Designing a Minibinder for a PEP-CTERM Protein

The site on this PEP-CTERM protein-sorting domain-containing protein from Rubrivivax pictus poses a mixed chemical problem. It presents a strand edge whose backbone needs hydrogen-bond partners, aliphatic and aromatic side chains that could be shielded from water, and loops bearing acidic groups and exposed backbone. An 85-residue minibinder has to accommodate these features on one folded surface.

The target sequence is: MAVQAGTQTFEVKANANSLATTARDAVPLNTGITLNLGDALAISATGLWDGGGCGIFDANGTTCYGNDPITGINYFSLIGKIGADALADNTWFKVGTSYSGVAASAGTLYLAFLDTDSFNNSGFVTASVTAVPEAASWALMLAGLAGVTAVRQVRRRQRA

The starting binder is: MSLLRKFKLPNKVPSFGTKKENIAIIKMLKKVLSEEFGPDVKLTIQVPDKKYNGDDVMNVEVFYDGKRKELRFVLTKEGEIEQIP

The two are predicted to dock like this:
């Protein structure tokens, strides 16, 4: 069965979808997207979220609190994992506002807000995920170009 | 400490492209890195839209024994994978 190229969007909530590395009071978002070895993966994220300190940030997170010692990633970042279970191992990688790579293992894509707890978190980022089992990565590059085109279209009307 | 590695892919793969090419790169990386870091090594591979001396760059995060290490490689035009600083 051929899988069509496409982009799926997800609201990744700082409260509900926190990794919560200490308190464990929330769970990462299960995107339901299944990846196979060698699949191309592109993720972009827009929006702002609040981890309850130092301000409001985009998916690139903050430098105010340094890096989480478990993941090695700066707090309040959008992070991702490909695996069988969100909590089975600690193979989280930074997504930020833009990520492009290839799946080095099969599994489900999970997304999360990186924090030690979640109770005082609010807001969300919108993650656009393109993950297709295609023979060529040029389809992934075209998805990125479509995003640039959409921004130009909005700008042309805003100036009027 | 920089540990520079160079190794050849079984089939020439000058850049990331098809799923078959991606798999070949991943398998070689896993083979080489498991010899250094252990048989349970896991990887994440980021392919930024940038070059190093005309070669595609890949950022590889290696997970082993509850630890992680970041390595940078290029895929040369000759089909070799070479670590860079």
């Amino acid at each position: 069965m051929a899988v069509q190229a496409g982009t799926q969007t997800f609201e990744v909530k700082a409260n509900a979808n926190s990794l919560a590395t200490t308190a464990r009071d929330a769970v990462p978002l299960n995107t339901g997207i299944t990846l196979n070895l060698g699949d191309a993966l592109a993720i972009s994220a827009t929006g702002l979220w609040d981890g309850g300190g130092c301000g409001i940030f985009d998916a690139n997170g903050t430098t105010c609190y340094g890096n989480d010692p478990i993941t090695g990633i700066n707090y309040f970042s959008l992070i991702g994992k490909i695996g069988a279970d969100a909590l089975a191992d600690n193979t989280w990688f930074k997504v930020g506002t833009s990520y492009s790579g290839v799946a080095a293992s099969a599994g489900t894509l999970y997304l999360a807000f990186l924090d030690t707890d979640s109770f005082n978190n609010s807001g969300f980022v919108t993650a656009s995920v393109t993950a297709v089992p295609e023979a060529a990565s040029w389809a992934l590059m075209l998805a990125g170009l479509a995003g640039v085109t959409a921004v130009r279209q909005v700008r042309r009307r805003q100036r009027a | 400490m920089s540990l520079l590695r160079k190794f050849k892919l079984p089939n020439k793969v000058p850049s990331f492209g098809t799923k078959k090419e991606n798999i070949a790169i991943i398998k070689m990386l896993k083979k080489v890195l498991s010899e250094e870091f252990g048989p349970d090594v896991k990887l994440t591979i980021q392919v930024p839209d940038k070059k190093y001396n005309g070669d595609d760059v890949m950022n590889v995060e290696v997970f082993y024994d509850g630890k992680r290490k970041e390595l940078r490689f290029v895929l040369t035009k000759e089909g070799e994978i070479e670590q860079i600083p």

All structures and outcomes here are computed predictions, untested by experiment.

At the start, the binder's strand 2 pairs with the target strand around S100 and V102. Binder helix 1 lies against target L37, G38 and A104, while strands 3 and 4 reach the loops around target T71 and T91. Each round mutates the reference, meaning the best design so far, and is compared with it. Mutations always belong to the binder.

1. Following N22Q + F63Y, the binder is predicted to bind far more weakly. In the reference, N22 in helix 1 hydrogen-bonds to the backbone of target G38 and rests against G38 and V102, while F63 in strand 3 lies on target N90 and T91. The variant cannot be placed reliably on the target. Glutamine's extra methylene may carry the amide past its partner, but the added hydroxyl at position 63 could also contribute.

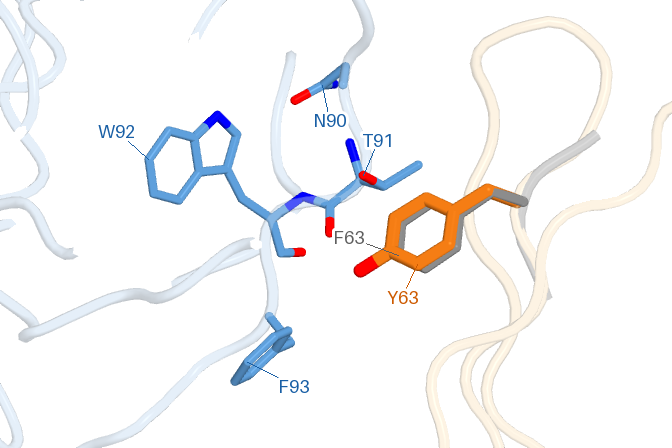
F63Y near target N90, T91, W92 and F93, overlaid on the earlier pose, with the old side chain gray, the new one orange and target residues blue. Throughout, dashed lines are the polar contacts of just the one model drawn; a bond that most other predictions lack is treated as absent in the text.

2. For I45L + Q46D, predicted affinity is sharply down. Both positions lie in strand 2. I45 makes backbone hydrogen bonds with target Y99 and V102 and nonpolar contact with V102 and A104, while Q46 leans on Y99. No dependable binding arrangement emerges for the variant. Leucine and aspartate both favor strands less than the residues they replace, which may undermine the pairing.

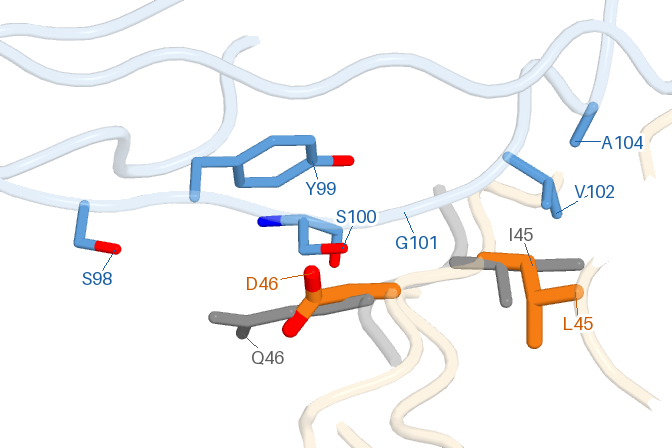
I45L and Q46D along target S98 to V102 and A104, overlaid on the earlier pose.

3. As a result of L43F + T44V + Q46L, predicted affinity is lost. Within strand 2, F43 presses against target A104, which L43 only grazes, while V44 and L46 retain the contacts with target F93 and Y99. In helix 1, however, I26 loses target V102, and K30 loses its hydrogen bond to the A104 backbone. The greasier strand may gain its contact at the expense of the neighboring helix.

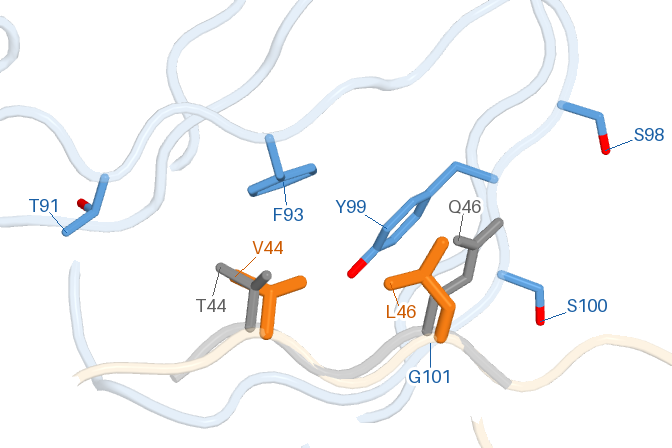
Q46L and T44V with target T91, F93 and S98 to G101.

4. Following E61Q + F63Y + R68Y, the binder is expected to bind about as strongly as before. In strand 4, R68 hydrogen-bonds to the backbone of target T71 and W92. Y68 gives up these bonds and lies against I70, T71 and G72, but Q61 and Y63 in strand 3 now bond to T71 and W92, respectively. The exchange appears to balance, and the reference stands. Since tyrosine can be accommodated at 63, N22Q becomes the likelier culprit in round 1.

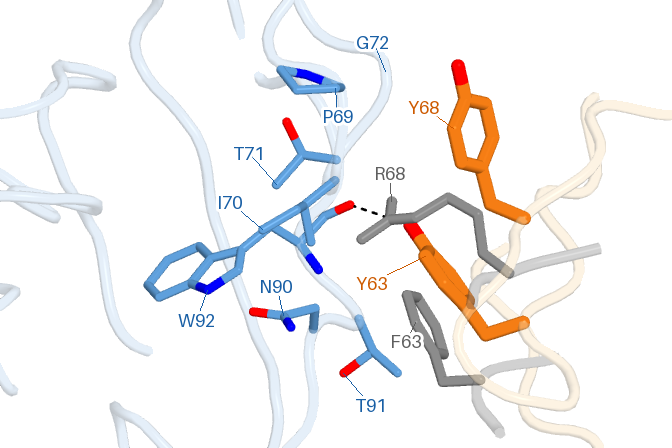
R68Y and F63Y beside target P69 to G72 and N90 to W92.

5. With T44N, predicted affinity is up. Asparagine keeps this strand 2 position in contact with target F93 and adds a hydrogen bond to Y99, which binder I45 ceases to bond. Binder K19 also gains a salt bridge with target E134. The amide plausibly reaches a polar partner that threonine's shorter side chain misses. T44N is carried forward in the new reference.

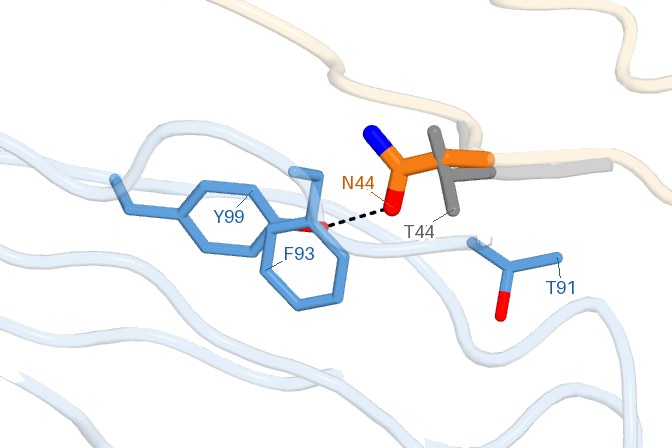
T44N among target T91, F93 and Y99.

6. As a result of N22A + K42E + R68N, much of the predicted affinity is lost. Alanine cannot make the hydrogen bond from N22 to target G38, and its contact with V102 disappears. In strand 2, E42 still touches target T91 but forfeits the salt bridge that lysine makes with D89. N68 preserves a bond to the T71 backbone, and the binder shifts on the target. Either lost polar link could be responsible, or both.

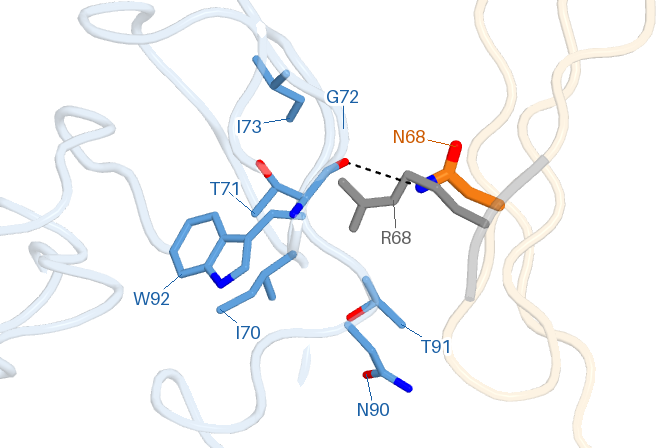
R68N between target I70 to I73 and N90 to W92.

7. Following L43F alone, the modelled binder binds far more weakly. The ring again meets target A104, but the binder moves, I26 loses target V102, and I45 loses A104. Together with round 3, this suggests that phenylalanine is too bulky here and displaces its neighbors from the target. A new contact need not improve an interface.

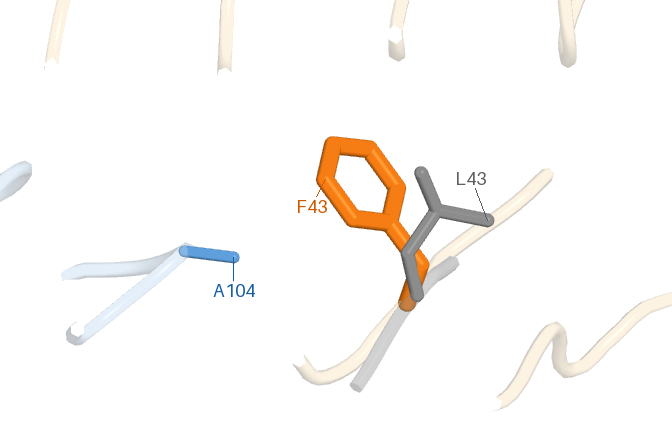
L43F next to target A104.

8. For K27P, computed affinity falls steeply. K27 only brushes target L37, yet the variant has no well-defined position on the target. Proline lacks a backbone amide hydrogen and tends to kink helices, so the likely cause is distortion of helix 1, which holds several contact residues in place.

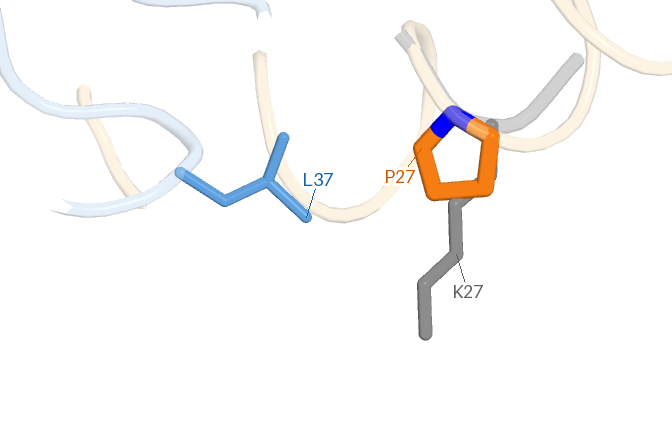
K27P near target L37, overlaid on the earlier pose.

9. As a result of I45L alone, the binder suffers a large loss of predicted affinity. The backbone hydrogen bond with target V102 survives, but the side chain leaves V102 and A104, and the binder shifts. These residues are isomers, so shape and strand preference probably matter: isoleucine branches at the beta carbon, leucine one carbon farther out. This mutation could by itself account for round 2.

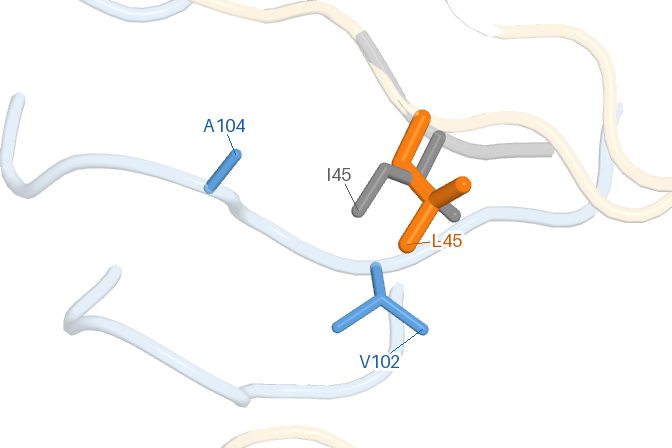
I45L with target V102 and A104.

10. Following G17D + I26V + K27E, the binder is predicted to bind more strongly. In helix 1, the smaller V26 keeps target L37 and A104 but releases V102, and E27 skims L37 much as lysine does. D17, in a loop, makes only a glancing contact with target A135. As the binder resettles, F16 leaves target V102 and K19 loses its bridge to E134. These contacts do not explain the gain or single out a mutation. All three enter the reference.

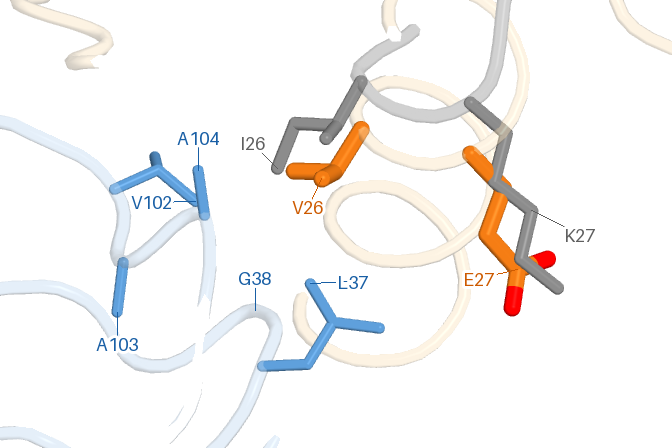
I26V and K27E beside target L37, G38 and V102 to A104.

11. With I23E + V47I, predicted affinity is down. E23 in helix 1 still lies against target L37, and I47 in strand 2 keeps the backbone hydrogen bond with target S100, although the binder shifts. The contacts offer no clear explanation, but a carboxylate is plausibly a poorer neighbor for leucine than a hydrocarbon is.

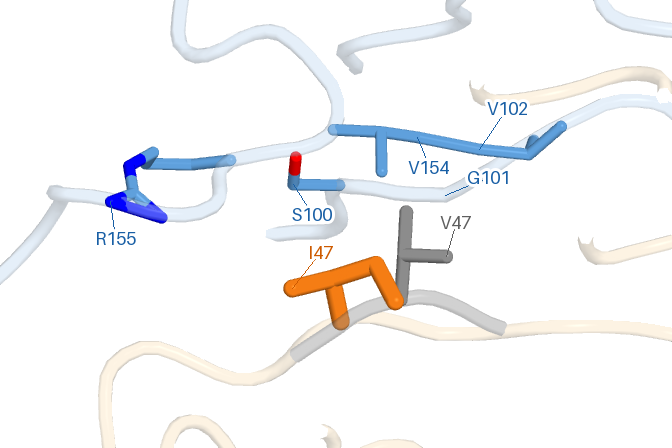
V47I with target S100 to V102, V154 and R155.

12. As a result of K19E + K30E + E61R, affinity is expected to be lost. In helix 1, K19 forms a salt bridge with target D39, whereas E19 puts negative charge near both D39 and E134, despite bonding to the E134 backbone. E30 loses lysine's hydrogen bond to target A104. The binder shifts, R61 bonds to the backbone of target T71 and W92, and R68 gains contact with G72. Repulsion and the lost lysine interactions probably outweigh these additions.

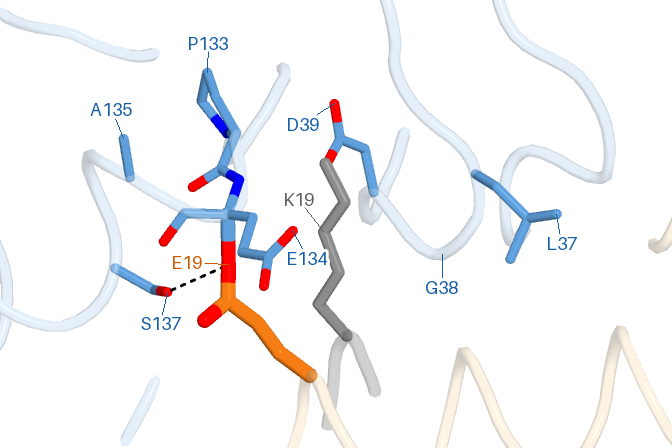
K19E near target L37 to D39, P133 to A135 and S137.

13. Following F16H + Q46I + F63D, the binder is predicted to bind far more weakly. The loop residue F16 has no stable target contact by now, but Q46 rests on target Y99, and F63 covers N90 and T91. The variant's placement is too uncertain to interpret. Replacing a ring with a carboxylate near the loop bearing target D89 is a plausible cause, though the mutations cannot be separated.

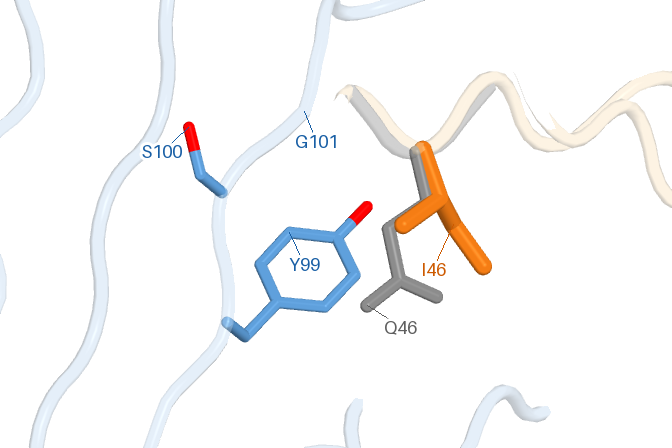
Q46I beside target Y99, S100 and G101, overlaid on the earlier pose.

14. For V47I + E61T, predicted affinity rises. I47 maintains the backbone bond with target S100, while T61 lacks even glutamate's faint contact with F93. The binder shifts, I45 leaves target A104, and F63 leaves N90. The contacts do not account for the gain, although threonine might stabilize strand 3 or ease repulsion from an acidic surface. Because V47I appears here too, I23E is the stronger suspect in round 11. Both mutations join the reference.

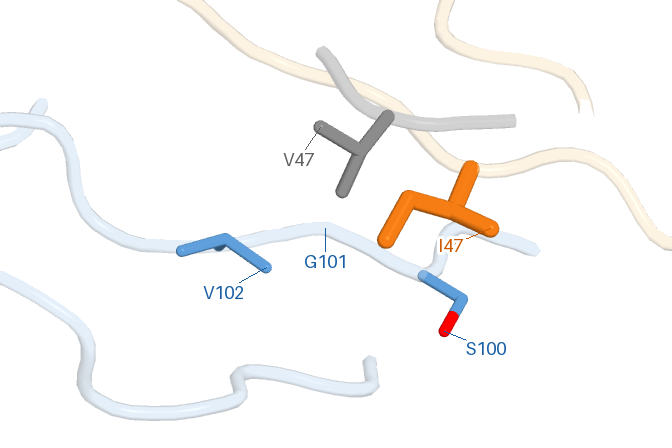
V47I alongside target S100, G101 and V102.

15. As a result of L43V + R68L, predicted affinity is lost by a wide margin. L43 has only marginal contact with target A104, but R68 now hydrogen-bonds to the backbone of target T71, N90 and W92. The variant yields no trustworthy complex. Leucine's side chain cannot supply these bonds and, unlike in round 4, no new donors are introduced nearby. The smaller valine at 43 may also disturb the fit.

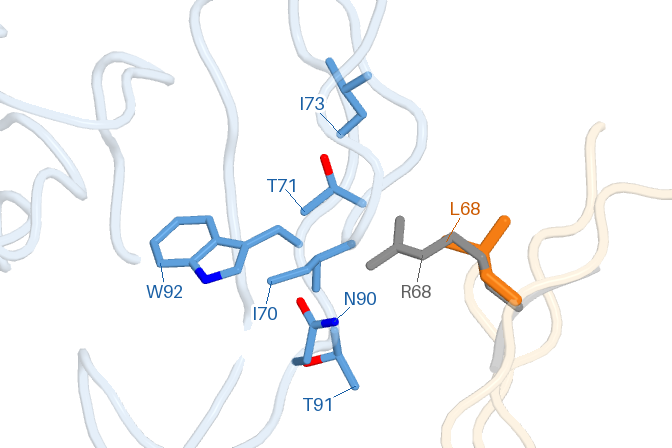
R68L with target I70, T71, I73 and N90 to W92, overlaid on the earlier pose.

The best design is the reference from round 14, carrying G17D + I26V + K27E + T44N + V47I + E61T. It is predicted to bind far better than the start, with a confidently modelled interface.

Its sequence is: MSLLRKFKLPNKVPSFDTKKENIAIVEMLKKVLSEEFGPDVKLNIQIPDKKYNGDDVMNVTVFYDGKRKELRFVLTKEGEIEQIP

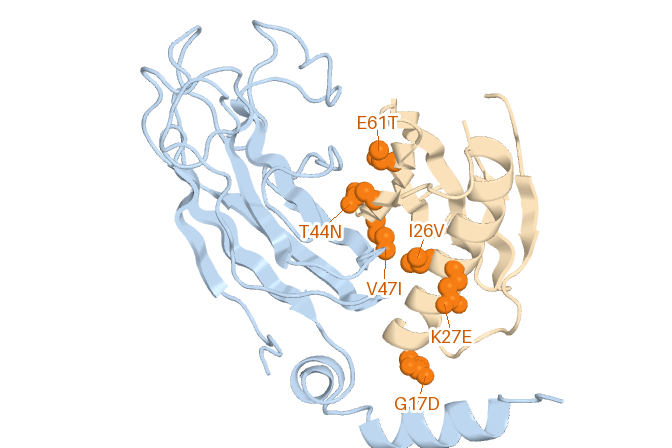
The final complex, with the target pale blue, the binder pale orange and side chains that differ from the start as orange spheres.

Against this target, the predictions favor a binder strand that pairs with S100 and V102 through positions 45 and 47. Isoleucine is preferred over leucine at 45, and either valine or isoleucine keeps the pairing at 47. Asparagine at 44, which touches target F93 and bonds to Y99, is the one gain traced to a single mutation. Q46 adds contact with Y99.

The favored helix presents aliphatic side chains at 23 and 26 to target L37, with V26 also reaching A104, and a short amide at 22 to the G38 backbone. Lysines at 19 and 42 complement target D39 and D89, and K30 bonds to the A104 backbone. At the loops, an aromatic residue at 63 covers target T91, while R68 donates hydrogen bonds to the backbone, a role that nearby donors can apparently take over.

The predictions most directly disfavor phenylalanine at 43, leucine at 45 and proline at 27. Less certainly, since these changes come only in combination, they argue against acidic residues at 19, 23, 30, 42 and 63, against replacing N22, and against removing the hydrogen bonds of R68 without compensation.